# Substitutions at the interface of a nanobody and a TrmB domain protein

The target was the transcription regulator TrmB N-terminal domain-containing protein from *Candidatus* Diapherotrites.

Target sequence: MNSSTLSQKEQDIFALILESWPTSAVEIAEHFGEDLSSRESKKKASTKYSYYLQKLVEKHLLMSKRVGNALIVWPVRAEKLRTIHNILENEVQ

Starting nanobody, numbered sequentially along the chain: EVQLQASGGGFVQPGGSLRLSCAASGATSNTVFMGWFRQAPGKEREFVSAISARRPDRHYYADSVKGRFTISRDNSKNTVYLQMNSLRAEDTATYYCAWLVLGSSGDLYGYWGQGTQVTVSS

Predicted starting complex, target first:
């Protein structure tokens, strides 16, 4: 079947989320060094990264929930892979 | 593709220390976690420790080794260490390093080293 190949940016963002979830578009933007010094630059960065988060949700790699004004994301299997050893064991076994 | 070389095992008396090393080569850019597992004869492989690739302050330990073992990595980020202190007979096992790598489709892949033997005996 056709693979849902991720762009390199999508891969970078998803890898970051796998290592530190739950998270938001603004926190991800901060990691990638976006300008967050003003309300306008923060909104611009949030919109940019929300686009990538939406793509990952559409590909069934992330779950999302709105908490107040923030869109919070986490990996689809987060509840079953709560600890690092579950993640490593599942990928080996 | 990632290739791993583990080293630093050996024979040590109870209460002693050893430092394991795991050097990675190949396509490591999409690594998510790096860690250690161990397997004693007749037992199932068990998790020992792991460290995040992008957040190295995030490190994880099995309860049986907390306070005695410390995971770390070098500045080049392609070598991971396990400092094992206050060793006990129950720590005797083959120790395997493992890299968890994200594939281009979103799948996760585990890569393993050959293992290095740690024997703790009086």
């Amino acid at each position: 079947m056709n693979s849902s190949t991720l762009s390199q940016k999508e891969q970078d963002i998803f890898a970051l989320i796998l290592e530190s979830w739950p998270t938001s578009a603004v926190e991800i933007a901060e990691h990638f060094g976006e300008d967050l010094s003003s309300r306008e630059s923060k909104k611009k960065a949030s919109t940019k990264y929300s686009y990538y988060l939406q793509k990952l949700v559409e590909k069934h790699l992330l779950m999302s929930k709105r908490v107040g004004n923030a869109l919070i994301v986490w990996p689809v299997r987060a509840e079953k892979l709560r600890t690092i050893h579950n993640i490593l064991e599942n990928e080996v076994q | 593709e990632v290739q791993l070389q583990a080293s630093g095992g050996g024979f040590v008396q109870p209460g002693g220390s050893l430092r394991l090393s795991c050097a990675a080569s190949g396509a490591t850019s999409n690594t998510v976690f790096m860690g250690w597992f161990r397997q004693a004869p007749g037992k199932e492989r068990e998790f020992v420790s792991a460290i995040s690739a992008r957040r190295p302050d995030r490190h994880y330990y099995a309860d049986s080794v907390k306070g005695r073992f410390t995971i770390s990595r070098d500045n080049s980020k392609n070598t991971v260490y396990l400092q094992m202190n206050s060793l006990r007979a129950e720590d005797t096992a083959t120790y395997y390093c493992a890299w968890l790598v994200l594939g281009s489709s979103g799948d996760l892949y585990g890569y393993w080293g050959q293992g290095t033997q740690v024997t703790v005996s009086s």

All structures and binding effects described here were computed, and none was measured.

## The CDR3 and CDR2 loops

The first variant changed leucine 102 to valine and glycine 110 to lysine, both in CDR3, and was predicted to bind about as well as the starting design, which remained the incumbent. The shorter Val102 still touched target Phe14 and Ala15 but no longer Gln11 or Leu18, while Lys110 found no lasting partner. The binder shifted, trading some hydrophobic packing for polar contacts, including a salt bridge from its Asp107 to target Arg77.

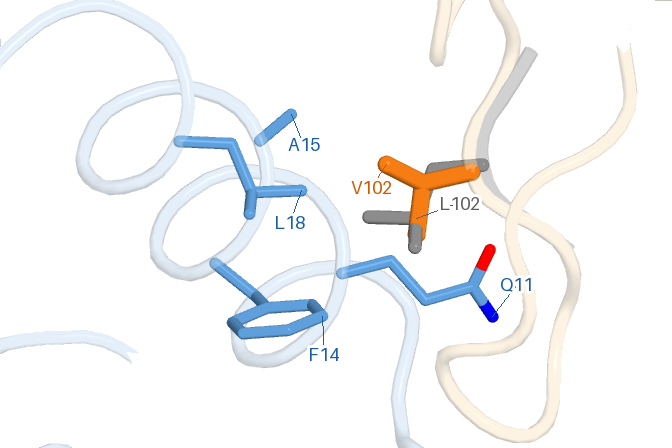
Leucine 102 to valine, with the old side chain gray, the new one orange, and target Gln11, Phe14, Ala15 and Leu18 blue. Each close-up shows one of several predicted models, with close polar atoms joined by dashes; the text counts only contacts that most of the models share.

In CDR2, serine 52 to alanine with arginine 54 to asparagine was predicted to weaken binding greatly. Ser52 had hydrogen-bonded to target Glu19, and Arg54 had formed a salt bridge with it. The variant could not be placed reliably, plausibly because that carboxylate lost both a hydroxyl partner and a countercharge.

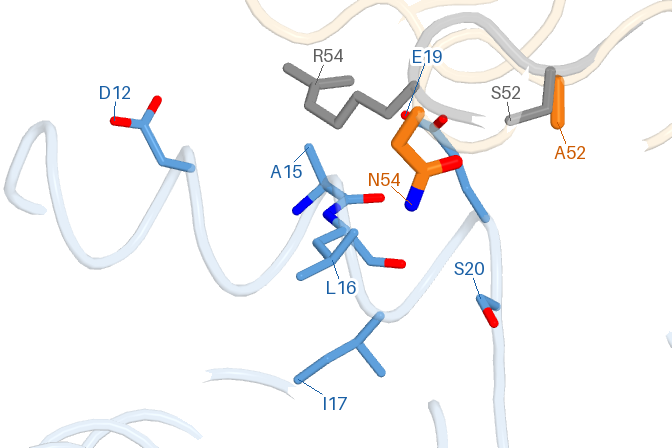
Serine 52 to alanine and arginine 54 to asparagine, overlaid on the incumbent's pose near target Ala15 and Glu19.

Changing leucine 102 to tyrosine and serine 105 to arginine gave a variant predicted to bind far worse. Leu102 had rested against the target helix spanning Gln11 to Leu18, while Ser105 only grazed target Ser4, Leu6 and Leu61. No dependable complex emerged, so crowding by the larger side chains was only a possible explanation.

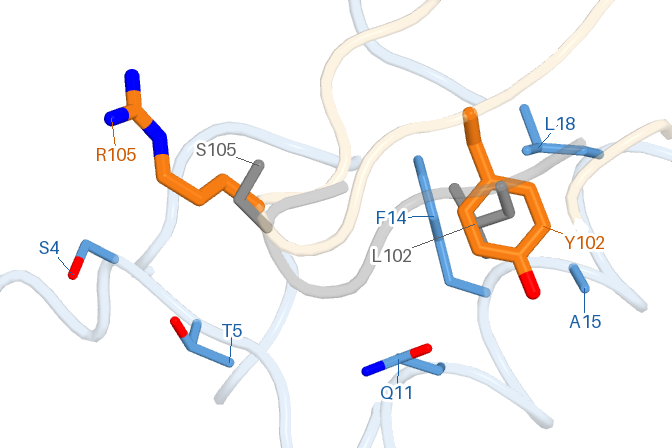
Leucine 102 to tyrosine and serine 105 to arginine beside target Ser4, Gln11, Phe14 and Leu18.

Further along CDR3, leucine 108 to histidine with glycine 110 to asparagine was predicted to weaken binding. His108 largely lost the leucine's packing against target Glu91. Asn110 touched that glutamate and hydrogen-bonded to the backbone of target Leu88, which apparently did not compensate.

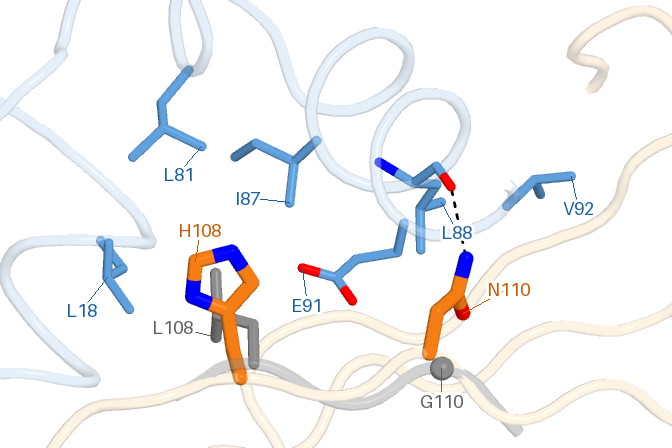
Leucine 108 to histidine and glycine 110 to asparagine near target Leu88, Glu91 and Val92.

## CDR1 and its neighbours around target Glu19 and Ile84

Binding was predicted to weaken sharply with phenylalanine 33 to aspartate in CDR1 and arginine 54 to tryptophan in CDR2. Phe33 had lain against target Glu19 and Ile84. Although the variant's geometry was uncertain, adding an acid near Glu19 while removing its salt-bridge partner was probably unfavorable.

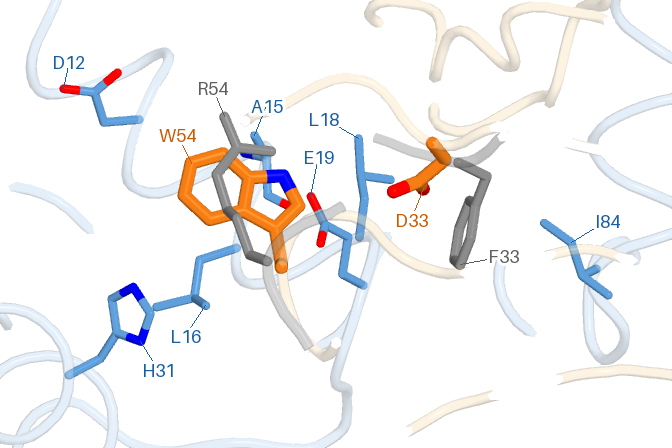
Phenylalanine 33 to aspartate and arginine 54 to tryptophan, overlaid on the incumbent's pose near target Glu19 and Ile84.

A variant combining phenylalanine 33 to leucine with leucine 108 to alanine was predicted to bind much worse. Both side chains stayed nonpolar but shrank, perhaps leaving too little surface against target Glu19, Ile84 and Glu91. No trustworthy pose was available to confirm this.

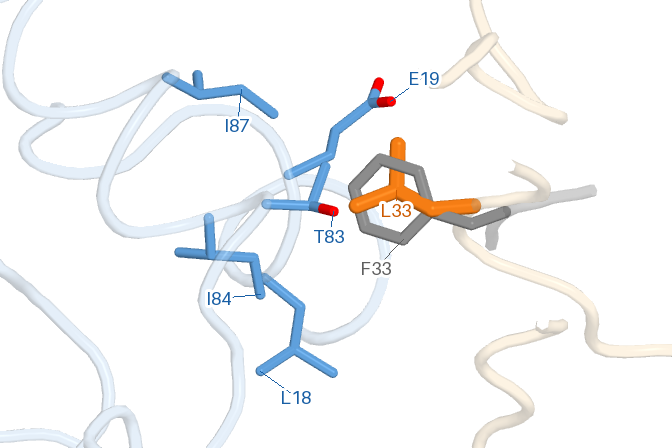
Phenylalanine 33 to leucine among target Leu18, Glu19, Ile84 and Ile87.

Valine 32 to histidine in CDR1, together with alanine 50 to phenylalanine in CDR2, was predicted to weaken binding severely. Val32 had fitted against target Ala15 and Glu19, and Ala50 against target Ile84. The new contacts could not be established, but these sites may have lacked room for rings.

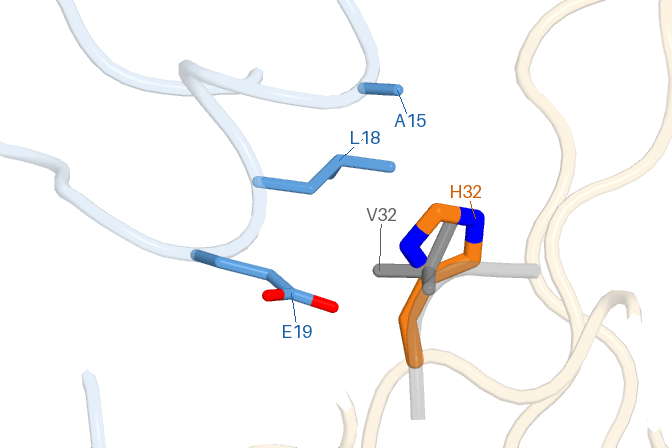
Valine 32 to histidine beside target Ala15, Leu18 and Glu19.

With arginine 54 to histidine and leucine 102 to glutamate, the nanobody was predicted to bind far worse. Its placement was unresolved. A mostly neutral histidine would poorly replace the salt bridge to target Glu19, and glutamate would bring charge against target Phe14 and Leu18, so either substitution could have been responsible.

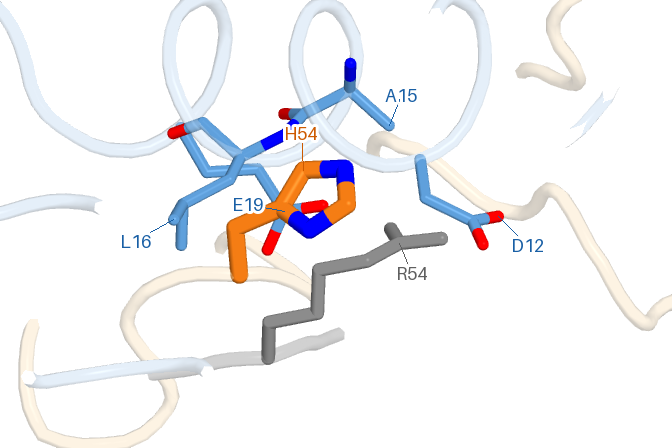
Arginine 54 to histidine, overlaid on the incumbent's pose near target Asp12, Ala15, Leu16 and Glu19.

## CDR3 and CDR1 along the target's helices and termini

In CDR3, serine 104 to alanine with glycine 106 to phenylalanine was predicted to weaken binding greatly. Ser104 had bonded to target Leu6 backbone to backbone, which alanine could in principle also do. Gly106 had skimmed target Leu6, Phe14 and Leu61, where a ring might have distorted the loop, although the model was too uncertain to show this.

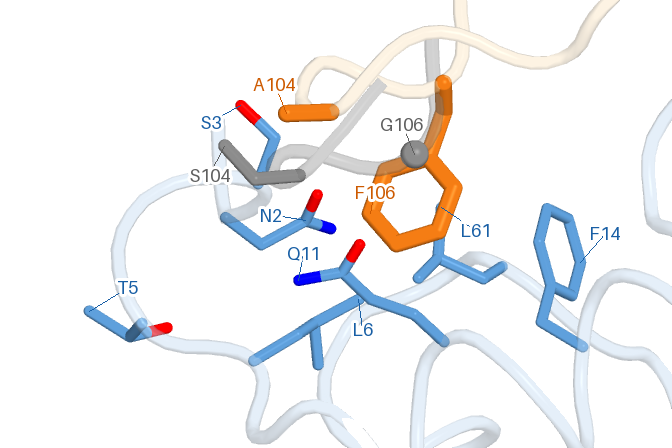
Serine 104 to alanine and glycine 106 to phenylalanine near target Leu6, Phe14 and Leu61.

The variant carrying glycine 106 to methionine and glycine 110 to leucine was predicted to bind worse. Met106 spread over target Ser3, Leu6, Gln11, Phe14 and Leu61, whereas Leu110 made no persistent contact. Losses elsewhere may have outweighed the added packing: binder Asn30 and Leu102 let go of target Gln11, and binder Leu100 left target Leu88.

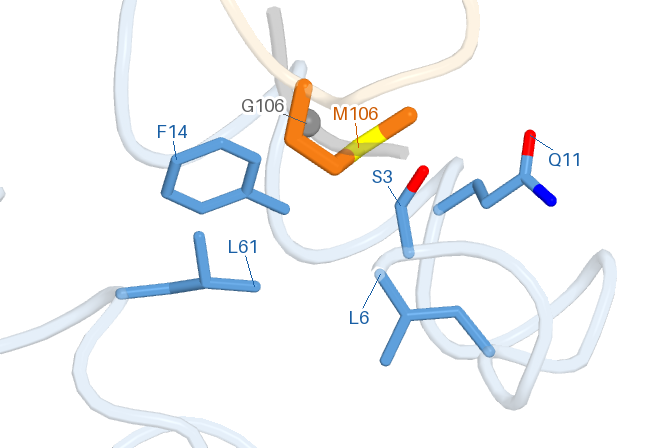
Glycine 106 to methionine with target Ser3, Leu6, Gln11, Phe14 and Leu61.

Phenylalanine 33 to tyrosine with leucine 108 to phenylalanine was predicted to weaken binding. Tyr33 kept its packing and added a hydrogen bond to the backbone of target Leu18, while Phe108 reached target Leu18 and Arg77 as well as Glu91. However, binder Arg58 lost its hydrogen bond to target Ser20, and binder Leu102 its contact with target Gln11. This mixed exchange did not clearly explain the result.

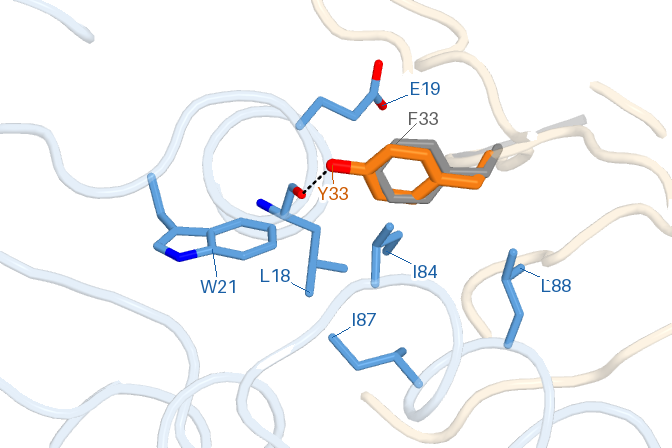
Phenylalanine 33 to tyrosine near target Leu18, Glu19 and Ile84.

Leucine 102 to valine with aspartate 107 to arginine was predicted to strengthen binding, and this variant became the incumbent. Val102 retained target Gln11, Phe14 and Ala15, giving up Leu18. Where Asp107 had lacked a stable partner, Arg107 lay against target Asn90 and hydrogen-bonded to its backbone, despite the nearby positive charge of target Arg77. Binder Ser29 gained a hydrogen bond to target Asp12, while some contacts lapsed, including that of binder Phe33 with target Glu19. Valine's earlier appearance in a neutral pair pointed toward the arginine, but neither substitution was tested alone.

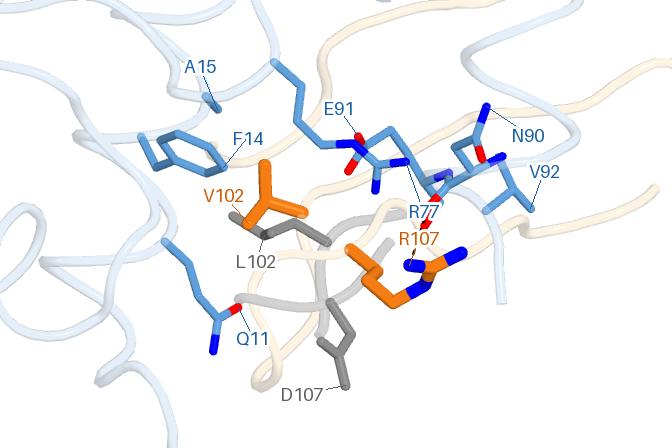
Leucine 102 to valine and aspartate 107 to arginine with target Phe14, Ala15, Arg77 and Asn90.

On this background, glycine 103 to leucine with glycine 110 to lysine was predicted to leave binding about the same, and neither was kept. Leu103, like the glycine, only brushed target Leu6 and Gln11. Lys110 hydrogen-bonded to the backbone of target Leu88, but binder Arg107 lost its bond to target Asn90, suggesting a roughly even trade.

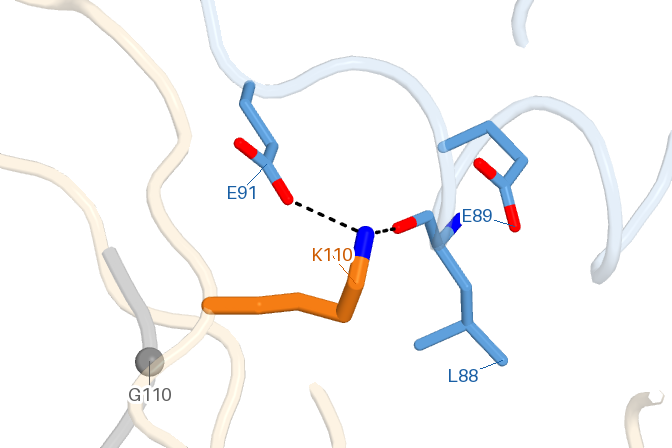
Glycine 110 to lysine beside target Leu88, Glu89 and Glu91.

Asparagine 30 to alanine in CDR1 and tyrosine 109 to lysine in CDR3 produced a variant predicted to bind far better, which replaced the incumbent. Ala30 still touched target Gln11 without the asparagine's hydrogen bond. Lys109 only just reached target Gln93, whereas the tyrosine had held no consistent contact. The benefit may therefore have been indirect: binder Ser29 and Ser105 gained hydrogen bonds to target Gln8 and Gln93, respectively, and binder Arg107 settled against Gln93. The contributions of the two substitutions could not be separated.

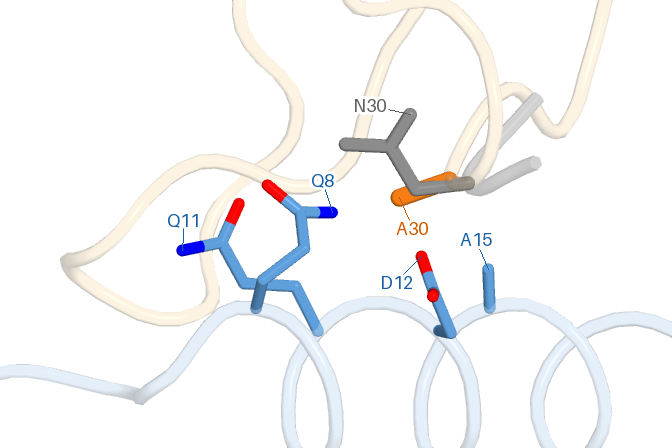
Asparagine 30 to alanine near target Gln8, Gln11, Asp12 and Ala15.

Against that incumbent, glycine 106 to serine with glycine 110 to phenylalanine was predicted to weaken binding sharply. Ser106 packed against target Leu6 and Leu61, and Phe110 against target Leu88, where the glycines had offered little. Yet hydrogen bonds from binder Ser105 and Arg107 to target Gln93 and Glu91 disappeared, as did the contact of binder Val32 with target Leu18. The glycines may have allowed a loop shape that supported these interactions.

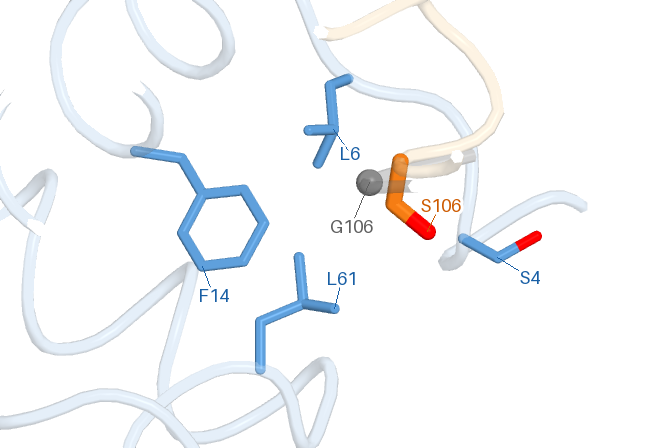
Glycine 106 to serine beside target Ser4, Leu6, Phe14 and Leu61.

The variant with phenylalanine 33 to proline and serine 105 to tyrosine was predicted to bind much worse. Phe33 had covered target Ile84 and Ile87, and Ser105 had hydrogen-bonded to target Gln93. No reliable arrangement was found, possibly because proline removed the aromatic surface and constrained CDR1, or because tyrosine was too long to stand in for serine.

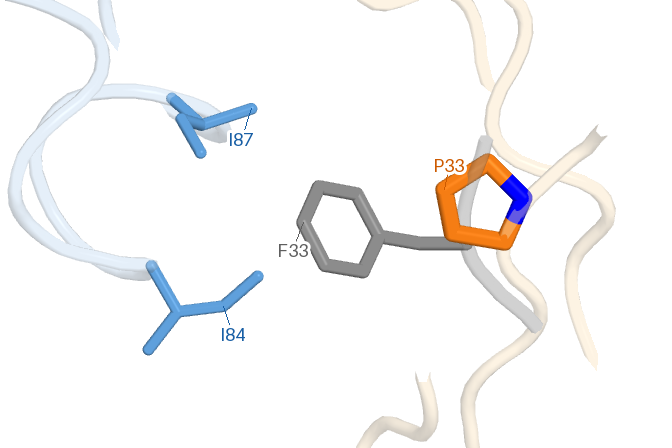
Phenylalanine 33 to proline, overlaid on the incumbent's pose beside target Ile84 and Ile87.

## The interface as a whole

The best design carried asparagine 30 to alanine, leucine 102 to valine, aspartate 107 to arginine and tyrosine 109 to lysine. It was predicted to bind far better than the starting nanobody.

Final sequence: EVQLQASGGGFVQPGGSLRLSCAASGATSATVFMGWFRQAPGKEREFVSAISARRPDRHYYADSVKGRFTISRDNSKNTVYLQMNSLRAEDTATYYCAWLVVGSSGRLKGYWGQGTQVTVSS

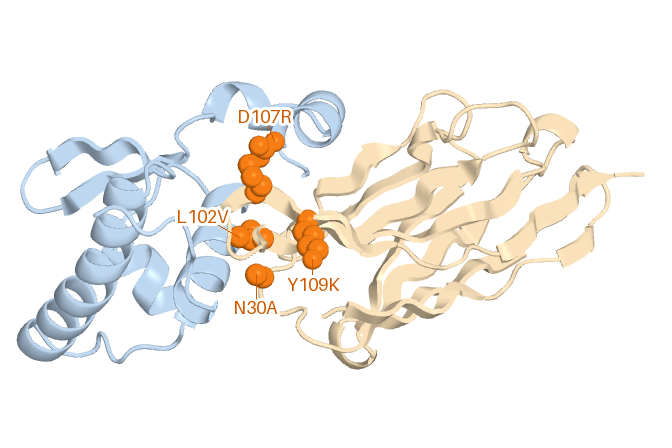
The final complex, with the target pale blue, the binder pale orange and the substituted side chains as orange spheres.

The predictions favored a binder that met target Glu19 with a hydroxyl at position 52 and an arginine at 54, supported by CDR2 backbone hydrogen bonds. Nonpolar side chains covered the target's helices: binder Phe33, Ala50 and framework aromatics lay on the patch formed by Ile84, Ile87 and Leu88, while the binder's compact Val32 and Val102 flanked target Ala15. At the target's C-terminus, the favored combination was binder Ser105, Arg107 and Leu108, supplying hydrogen bonds and packing, accompanied by Lys109 and, in CDR1, a small Ala30.

Because substitutions came in pairs, these preferences remained inferences. The predictions disfavored variants that removed Arg54 or Phe33, placed acids at binder positions 33 or 102, or introduced rings at 32, 50, 102 or 105. They also favored keeping Gly106 and showed no gain from replacing Gly110, since new contacts at these positions often came with losses elsewhere.